Designing a minibinder against acetolactate synthase

The surface this binder covers on acetolactate synthase from Desulfocapsaceae consists mainly of a helix, the loop after it and the strand that follows. The binder, 69 residues long, meets it chiefly with its second and fourth helices. All structures and binding outcomes here come from computer prediction, not measurement.

Target sequence: MEKTRQVDAIAVLELVVNNHPGVMSHICGLFSRRAYNVEGIICIPMQDGMTSKMWLQVNEENKLEQIIKQVKKLPDVLTIERHDGGHRVFERVGVLV

Starting binder: PSEEVLRIAERVLNAKSEQEFYFLALRLQRLLFKEDPEGFVEIMRDAAERTGKQYYKDFYENSKEAAAQ

The two are predicted to dock like this:
């Protein structure tokens, strides 16, 4: 019986962010300075021209909740929602990280 | 380093946008950092020096912090 532990350990963070210089750098920096694995990134401008929707596919590890708390403190992050087990947005992309 | 690592490192240098850069740089980190953190930092240093772009410099500084832990 094949177990799907890697798939079951996947979370997707869905963010709405302001379109300001440096916002992606600040978010990704919280992961990168900890060498926290990020499996995928999608960022799409929203129709208001002022915000973007961003999805980060990540592994569930001990520090994820701590990183989420830090992301919430960033002034350009308007919302963040966690989806355990993946998200449809990554299923339609032909290119994976 | 593997051919995949080398191809991704080249694409990091030639990224056309900040989003493409982070997509590639985080993938390179995932593939290389655990086995060769110093090598990864050197790649990111070289990329930051060659491009001169702030988000490359930021990532390089973050990679140094990760390697120091």
């Amino acid at each position: 019986m094949e177990k799907t532990r890697q798939v079951d350990a996947i979370a997707v963070l869905e963010l709405v962010v302001n379109n300001h210089p440096g916002v992606m750098s600040h978010i990704c920096g919280l992961f990168s300075r900890r060498a926290y694995n990020v499996e995928g990134i999608i960022c799409i401008p929203m129709q208001d021209g002022m915000t973007s929707k961003m999805w980060l596919q990540v592994n569930e590890e001990n520090k994820l909740e701590q990183i989420i708390k830090q992301v919430k403190k960033l002034p350009d992050v308007l919302t963040i929602e966690r989806h355990d087990g993946g998200h449809r947005v990554f299923e339609r992309v032909g290119v994976l990280v | 380093p593997s051919e995949e690592v080398l191809r991704i490192a080249e694409r990091v240098l030639n990224a056309k946008s900040e989003q493409e850069f982070y997509f590639l740089a985080l993938r390179l980190q995932r593939l290389l950092f655990k086995e060769d953190p110093e090598g990864f930092v050197e790649i990111m240093r070289d990329a930051a020096e060659r491009t001169g772009k702030q988000y490359y410099k930021d990532f390089y500084e973050n990679s140094k912090e990760a390697a120091a832990q």

Every substitution is made in the binder. Each design is built on and compared with the baseline, the best design up to that point.

Q: May I ask whether Q19I, Q29H and A66V together weaken the binder's hold?

A: Yes, the predicted hold is far weaker, and no reliable bound arrangement emerges. In the baseline, Gln19 rests against target Met24 and Cys43, Gln29 hydrogen-bonds to the backbone of target Ser32, and Ala66 lies against target Arg33 and Ala35. Any of the substitutions could be responsible.

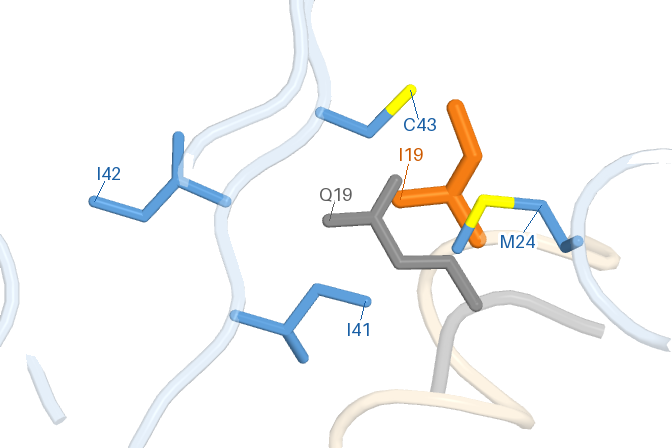
Q19I beside target Met24, Ile41, Ile42 and Cys43, with the old side chain gray, the new one orange and the target's residues blue. These views use one predicted model apiece and draw its polar contacts as dashes; the text goes by what most predictions agree on, which may be fewer bonds.

Q: Do V12T, Q29R and A68E raise, lower or preserve binding?

A: They lower predicted binding sharply, leaving the binder's placement uncertain. Of the replaced residues, only Gln29 has a lasting contact, with target Ser32. Arginine there might be repelled by target Arg33 and Arg34, though its effect is not isolated.

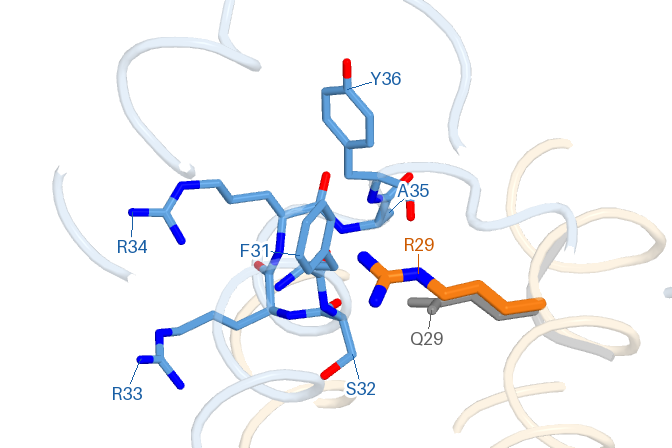
Q29R, overlaid on the baseline pose, near target Ser32, Arg33 and Arg34.

Q: Is A66E a gain-of-affinity substitution?

A: No, predicted affinity falls steeply, with no dependable docking. Ala66, on the fourth helix, sits so near target Arg33 that their backbones hydrogen-bond. Glutamate might seem a natural partner for arginine, but there is probably too little room for it.

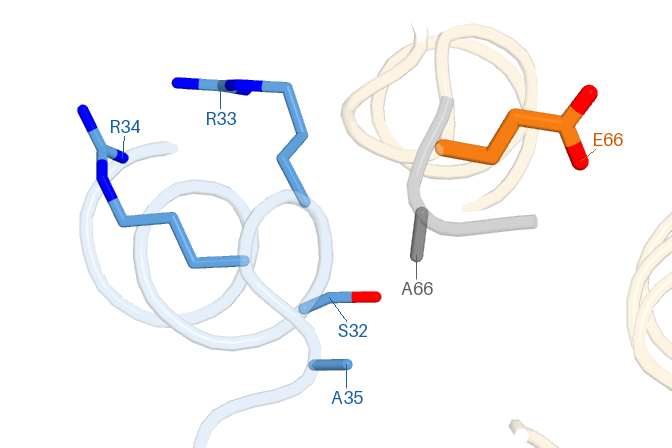
A66E next to target Arg33, Arg34 and Ala35.

Q: Do E18R and F33Y leave binding unchanged?

A: No, predicted binding goes far down, and the complex is no longer well defined. On the second helix, Glu18 leans on target Met24 and Phe33 on target Ala35. One substitution reverses a charge and the other adds a hydroxyl, and their effects cannot be separated here.

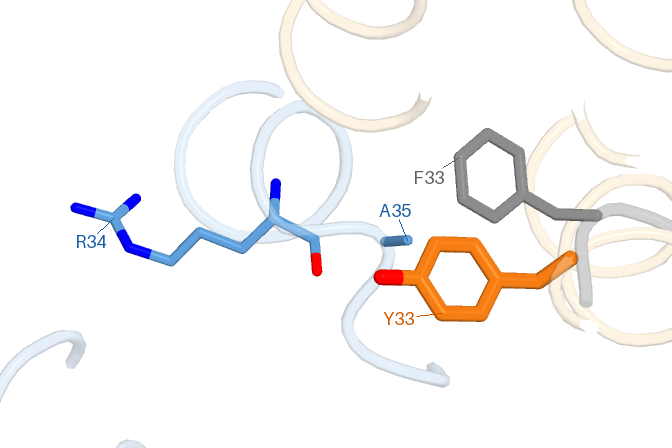
F33Y, overlaid on the baseline pose, by target Arg34 and Ala35.

Q: Do Q19M, F59Y and A66L loosen the binder's hold?

A: Yes, the modelled hold is much looser, without a trustworthy pose. Methionine removes the amide of Gln19, tyrosine adds a hydroxyl where Phe59 meets target Ser32, and leucine enlarges position 66. Crowding at 66 would fit the earlier results, but the others may contribute.

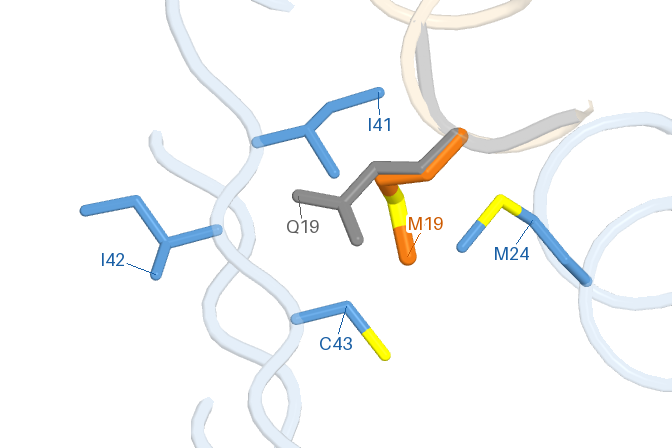
Q19M, overlaid on the baseline pose, near target Met24, Ile42 and Cys43.

Q: Does L26Q raise, lower or preserve binding?

A: It lowers predicted binding greatly, and the binder finds no clear seat. Leu26, midway along the second helix, nestles against target Cys28 and Val38. These nonpolar neighbors likely offer a buried amide little in return for the water it must shed.

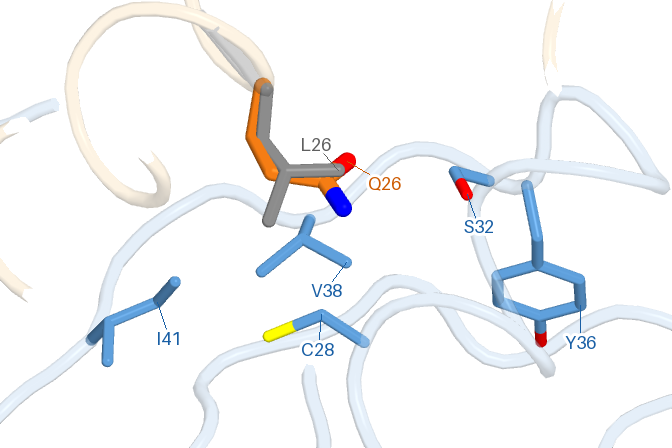
L26Q, overlaid on the baseline pose, facing target Cys28, Val38 and Ile41.

Q: Are Y22H, F23Y and Q69E a gain-of-affinity combination?

A: No, computed affinity drops heavily, and the bound geometry is unresolved. In the baseline, Tyr22 covers target Met24, Ser25 and Cys28, Phe23 touches target Val97, and the terminal Gln69 hydrogen-bonds to the backbone of target Arg33. Making the rings more polar may hurt, but no single cause can be assigned.

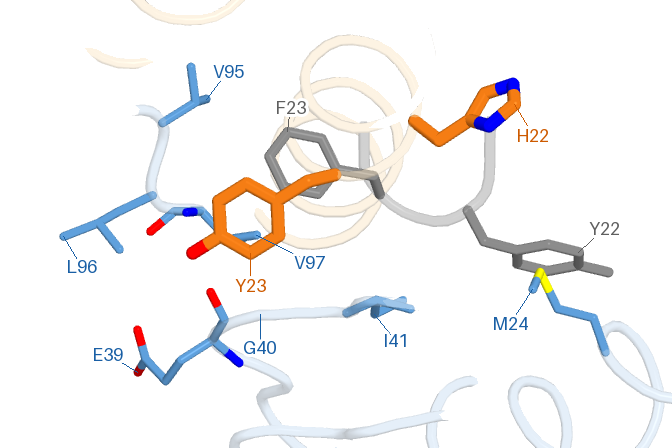
Y22H and F23Y, overlaid on the baseline pose, near target Met24, Ile41 and Val97.

Q: Does R30N leave binding unchanged?

A: No, predicted binding goes up, and this design becomes the baseline. Arg30 touches target Asn37 and forms a salt bridge with target Glu39. Asn30 keeps the Asn37 contact and trades the bridge for a hydrogen bond to the backbone of target Val38, which may suit this loop. The gain comes even though Leu26 loses target Cys28 and Gln29 loses its bond to target Ser32.

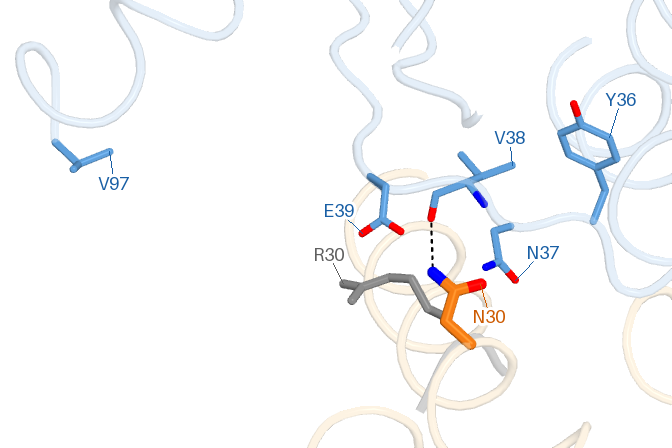
R30N beside target Asn37, Val38 and Glu39.

Q: Might N62Q reduce how well the binder holds on?

A: Yes, the predicted hold is greatly reduced. Like Asn62, Gln62 hydrogen-bonds to target Ser32 and touches target Arg33, but it no longer fits snugly against Ser32. Gln69 loses its bond to the target, while Leu26 gains target Cys28 and Ser32. The longer side chain may displace the fourth helix, although these shifts hardly explain so large a loss.

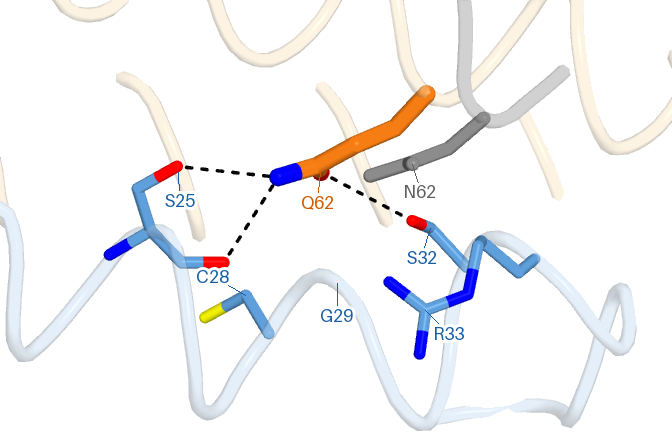
N62Q facing target Ser32 and Arg33.

Q: Do L26F, N30R and K34N raise, lower or preserve binding?

A: They raise predicted binding greatly, and all are carried into the new baseline. Where Leu26 touches only target Val38, Phe26 also reaches Cys28, Phe31, Ser32, Asn37 and Ile41. The restored Arg30 regains its salt bridge to target Glu39, and position 34 stays off the interface. Gln19 picks up target Ile42 and the Cys43 backbone, and Tyr22 reaches target Ile41. A large ring filling a mostly nonpolar hollow is the likeliest explanation, though L26F is not tested alone.

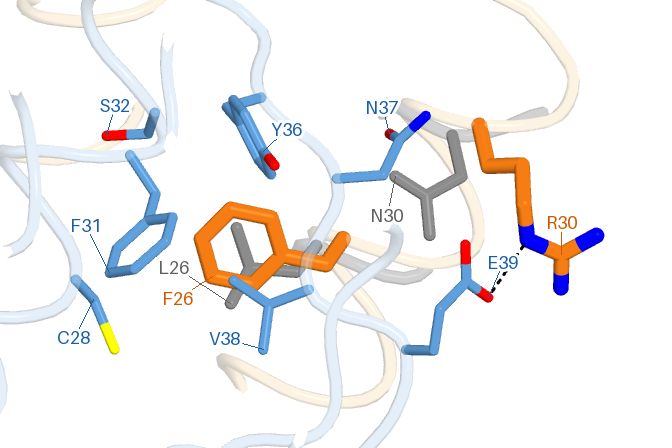
L26F and N30R among target Cys28, Phe31, Ser32, Asn37, Val38 and Glu39.

Q: Does Q19N bring a gain in affinity?

A: No, predicted affinity is about the same, so the baseline stands. The shorter Asn19 gives up target Ile42 and the hydrogen bond to the Cys43 backbone, touching target Met24 instead, while Tyr22 slips off target Ser25. These strand contacts appear dispensable.

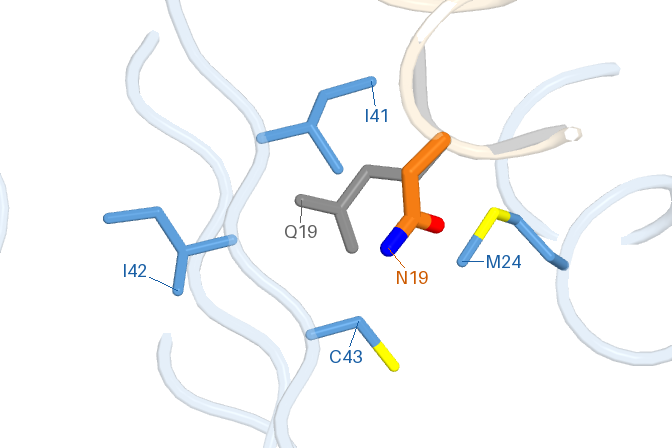
Q19N near target Met24, Ile42 and Cys43.

Q: Is binding unchanged by E18N and F23M?

A: No, predicted binding goes far down, and no convincing complex forms. Asparagine removes the charge of Glu18 beside target Met24, and methionine replaces the Phe23 ring near target Val97. Such modest contacts do not explain the collapse.

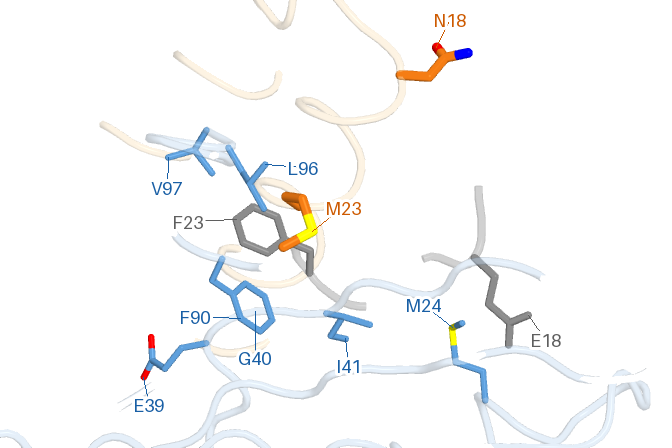
F23M and E18N, overlaid on the baseline pose, near target Met24, Ile41 and Val97.

Q: Do Y22F, I43L and N62G weaken the hold on the target?

A: No, the predicted hold is essentially unaffected, and the baseline is kept. Phe22 still covers target Met24, Ser25 and Cys28 but loses Ile41 and the hydrogen bond to Ser25, whose backbone now bonds with Glu18. Gly62 only grazes target Ser32 and Arg33, and position 43 stays clear of the target. The lost hydrogen bonds may matter little, or gains and losses may cancel.

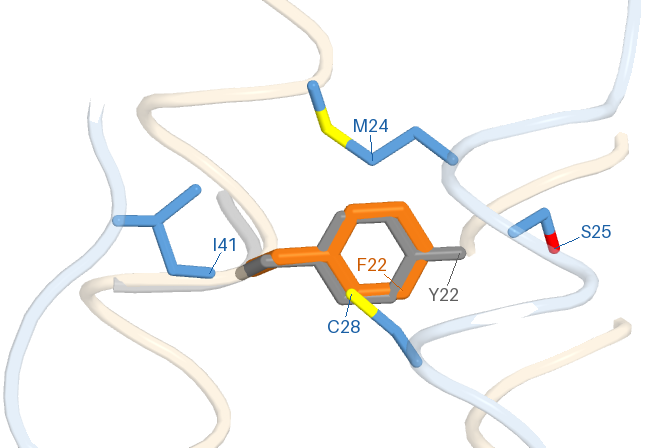
Y22F against target Met24, Ser25, Cys28 and Ile41.

Q: Does R27Q raise, lower or preserve binding?

A: It roughly preserves predicted binding and is not adopted. Arg27 only brushes target Val97, and Gln27 makes no lasting contact, so there is presumably little to lose. Tyr22 also parts from target Ile41.

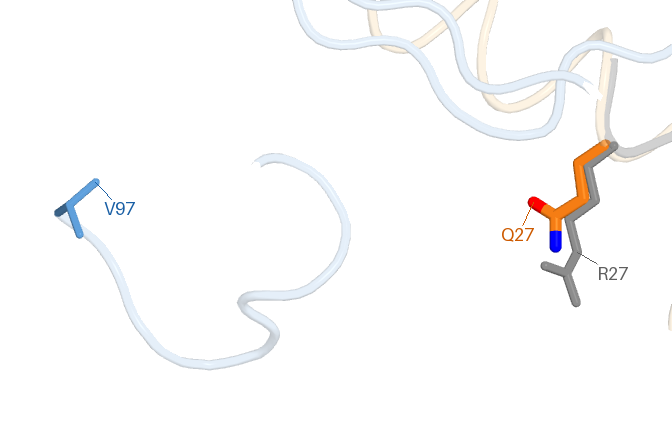
R27Q near target Val97.

Q: Is F33Y, on its own, a gain-of-affinity substitution?

A: No, it reduces predicted affinity. Tyr33 rests on target Ala35 just as Phe33 does, but Gln69 loses its hydrogen bond to the backbone of target Arg33. The hydroxyl finds no partner on the target and may disturb the nearby end of the binder.

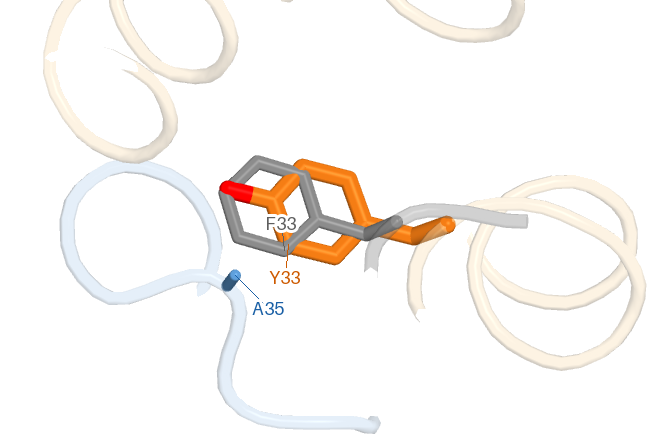
F33Y beside target Ala35.

Q: Do Y22F and A47L leave binding unchanged?

A: No, predicted binding goes up, and both enter the baseline. Phe22 again keeps target Met24, Ser25 and Cys28 while losing Ile41 and the Ser25 hydrogen bond. Arg30 swaps its salt bridge for a bond to the backbone of target Val38, and Gln29 loses a bond to target Asn37. Leu47, on the third helix, is off the interface and might firm up the binder's fold. Since Y22F brings no gain in its earlier combination, the credit remains uncertain.

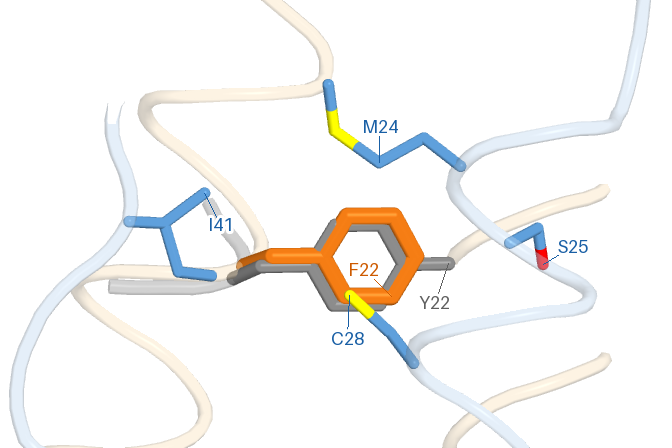
Y22F alongside target Met24, Ser25, Cys28 and Ile41.

Q: May I ask whether E18I, N62E and A66L reduce the binder's hold?

A: Yes, the predicted hold is much reduced, and the binder cannot be placed reliably. Isoleucine cannot make the side-chain hydrogen bond that Glu18 offers near target Ser25. Glutamate lengthens position 62 beside target Ser32, and leucine adds bulk against target Arg33, Arg34 and Ala35. Crowding along the fourth helix is plausible but not isolated.

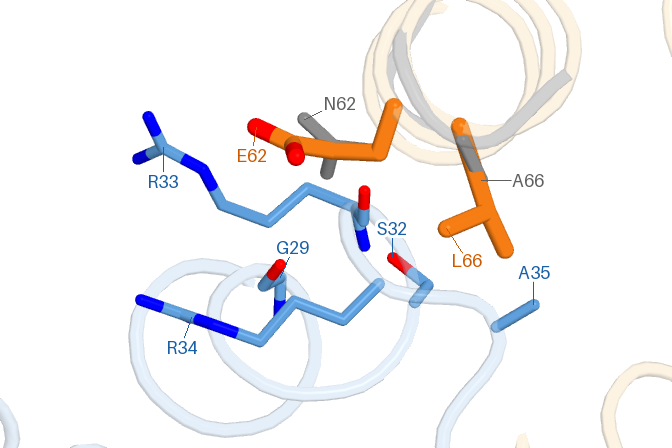
A66L and N62E, overlaid on the baseline pose, by target Ser32, Arg33, Arg34 and Ala35.

The best design overall is the one that adds Y22F and A47L. It differs from the start by Y22F, L26F, K34N and A47L, and is predicted to bind far better, with a confidently modelled interface.

Final binder: PSEEVLRIAERVLNAKSEQEFFFLAFRLQRLLFNEDPEGFVEIMRDLAERTGKQYYKDFYENSKEAAAQ

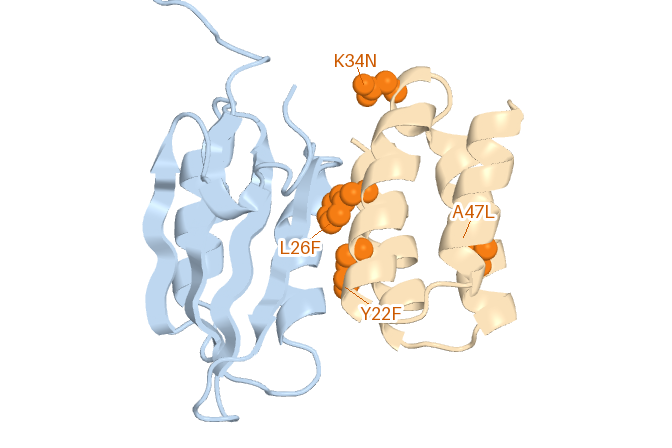
The whole final complex, with the target pale blue, the binder pale orange and side chains that differ from the start as orange spheres.

Against this target, the predictions favor a nonpolar center on the binder's second helix: phenylalanine at 26 among target Cys28, Phe31, Val38 and Ile41, phenylalanine or tyrosine at 22 over target Met24, and phenylalanine at 33 against target Ala35. Around it, they favor polar side chains that reach the target's backbone, namely Glu18, Gln29 and arginine or asparagine at 30, where a salt bridge appears optional. Positions 19 and 27 tolerate some change.

On the fourth helix, the predictions favor keeping Asp58 by target Ser25, Phe59 by target Ser32, and small residues at 62 and 66, close to target Arg33. They argue against glutamine at 26 or 62, tyrosine at 33 and glutamate at 66, where every design with something larger than alanine fares far worse.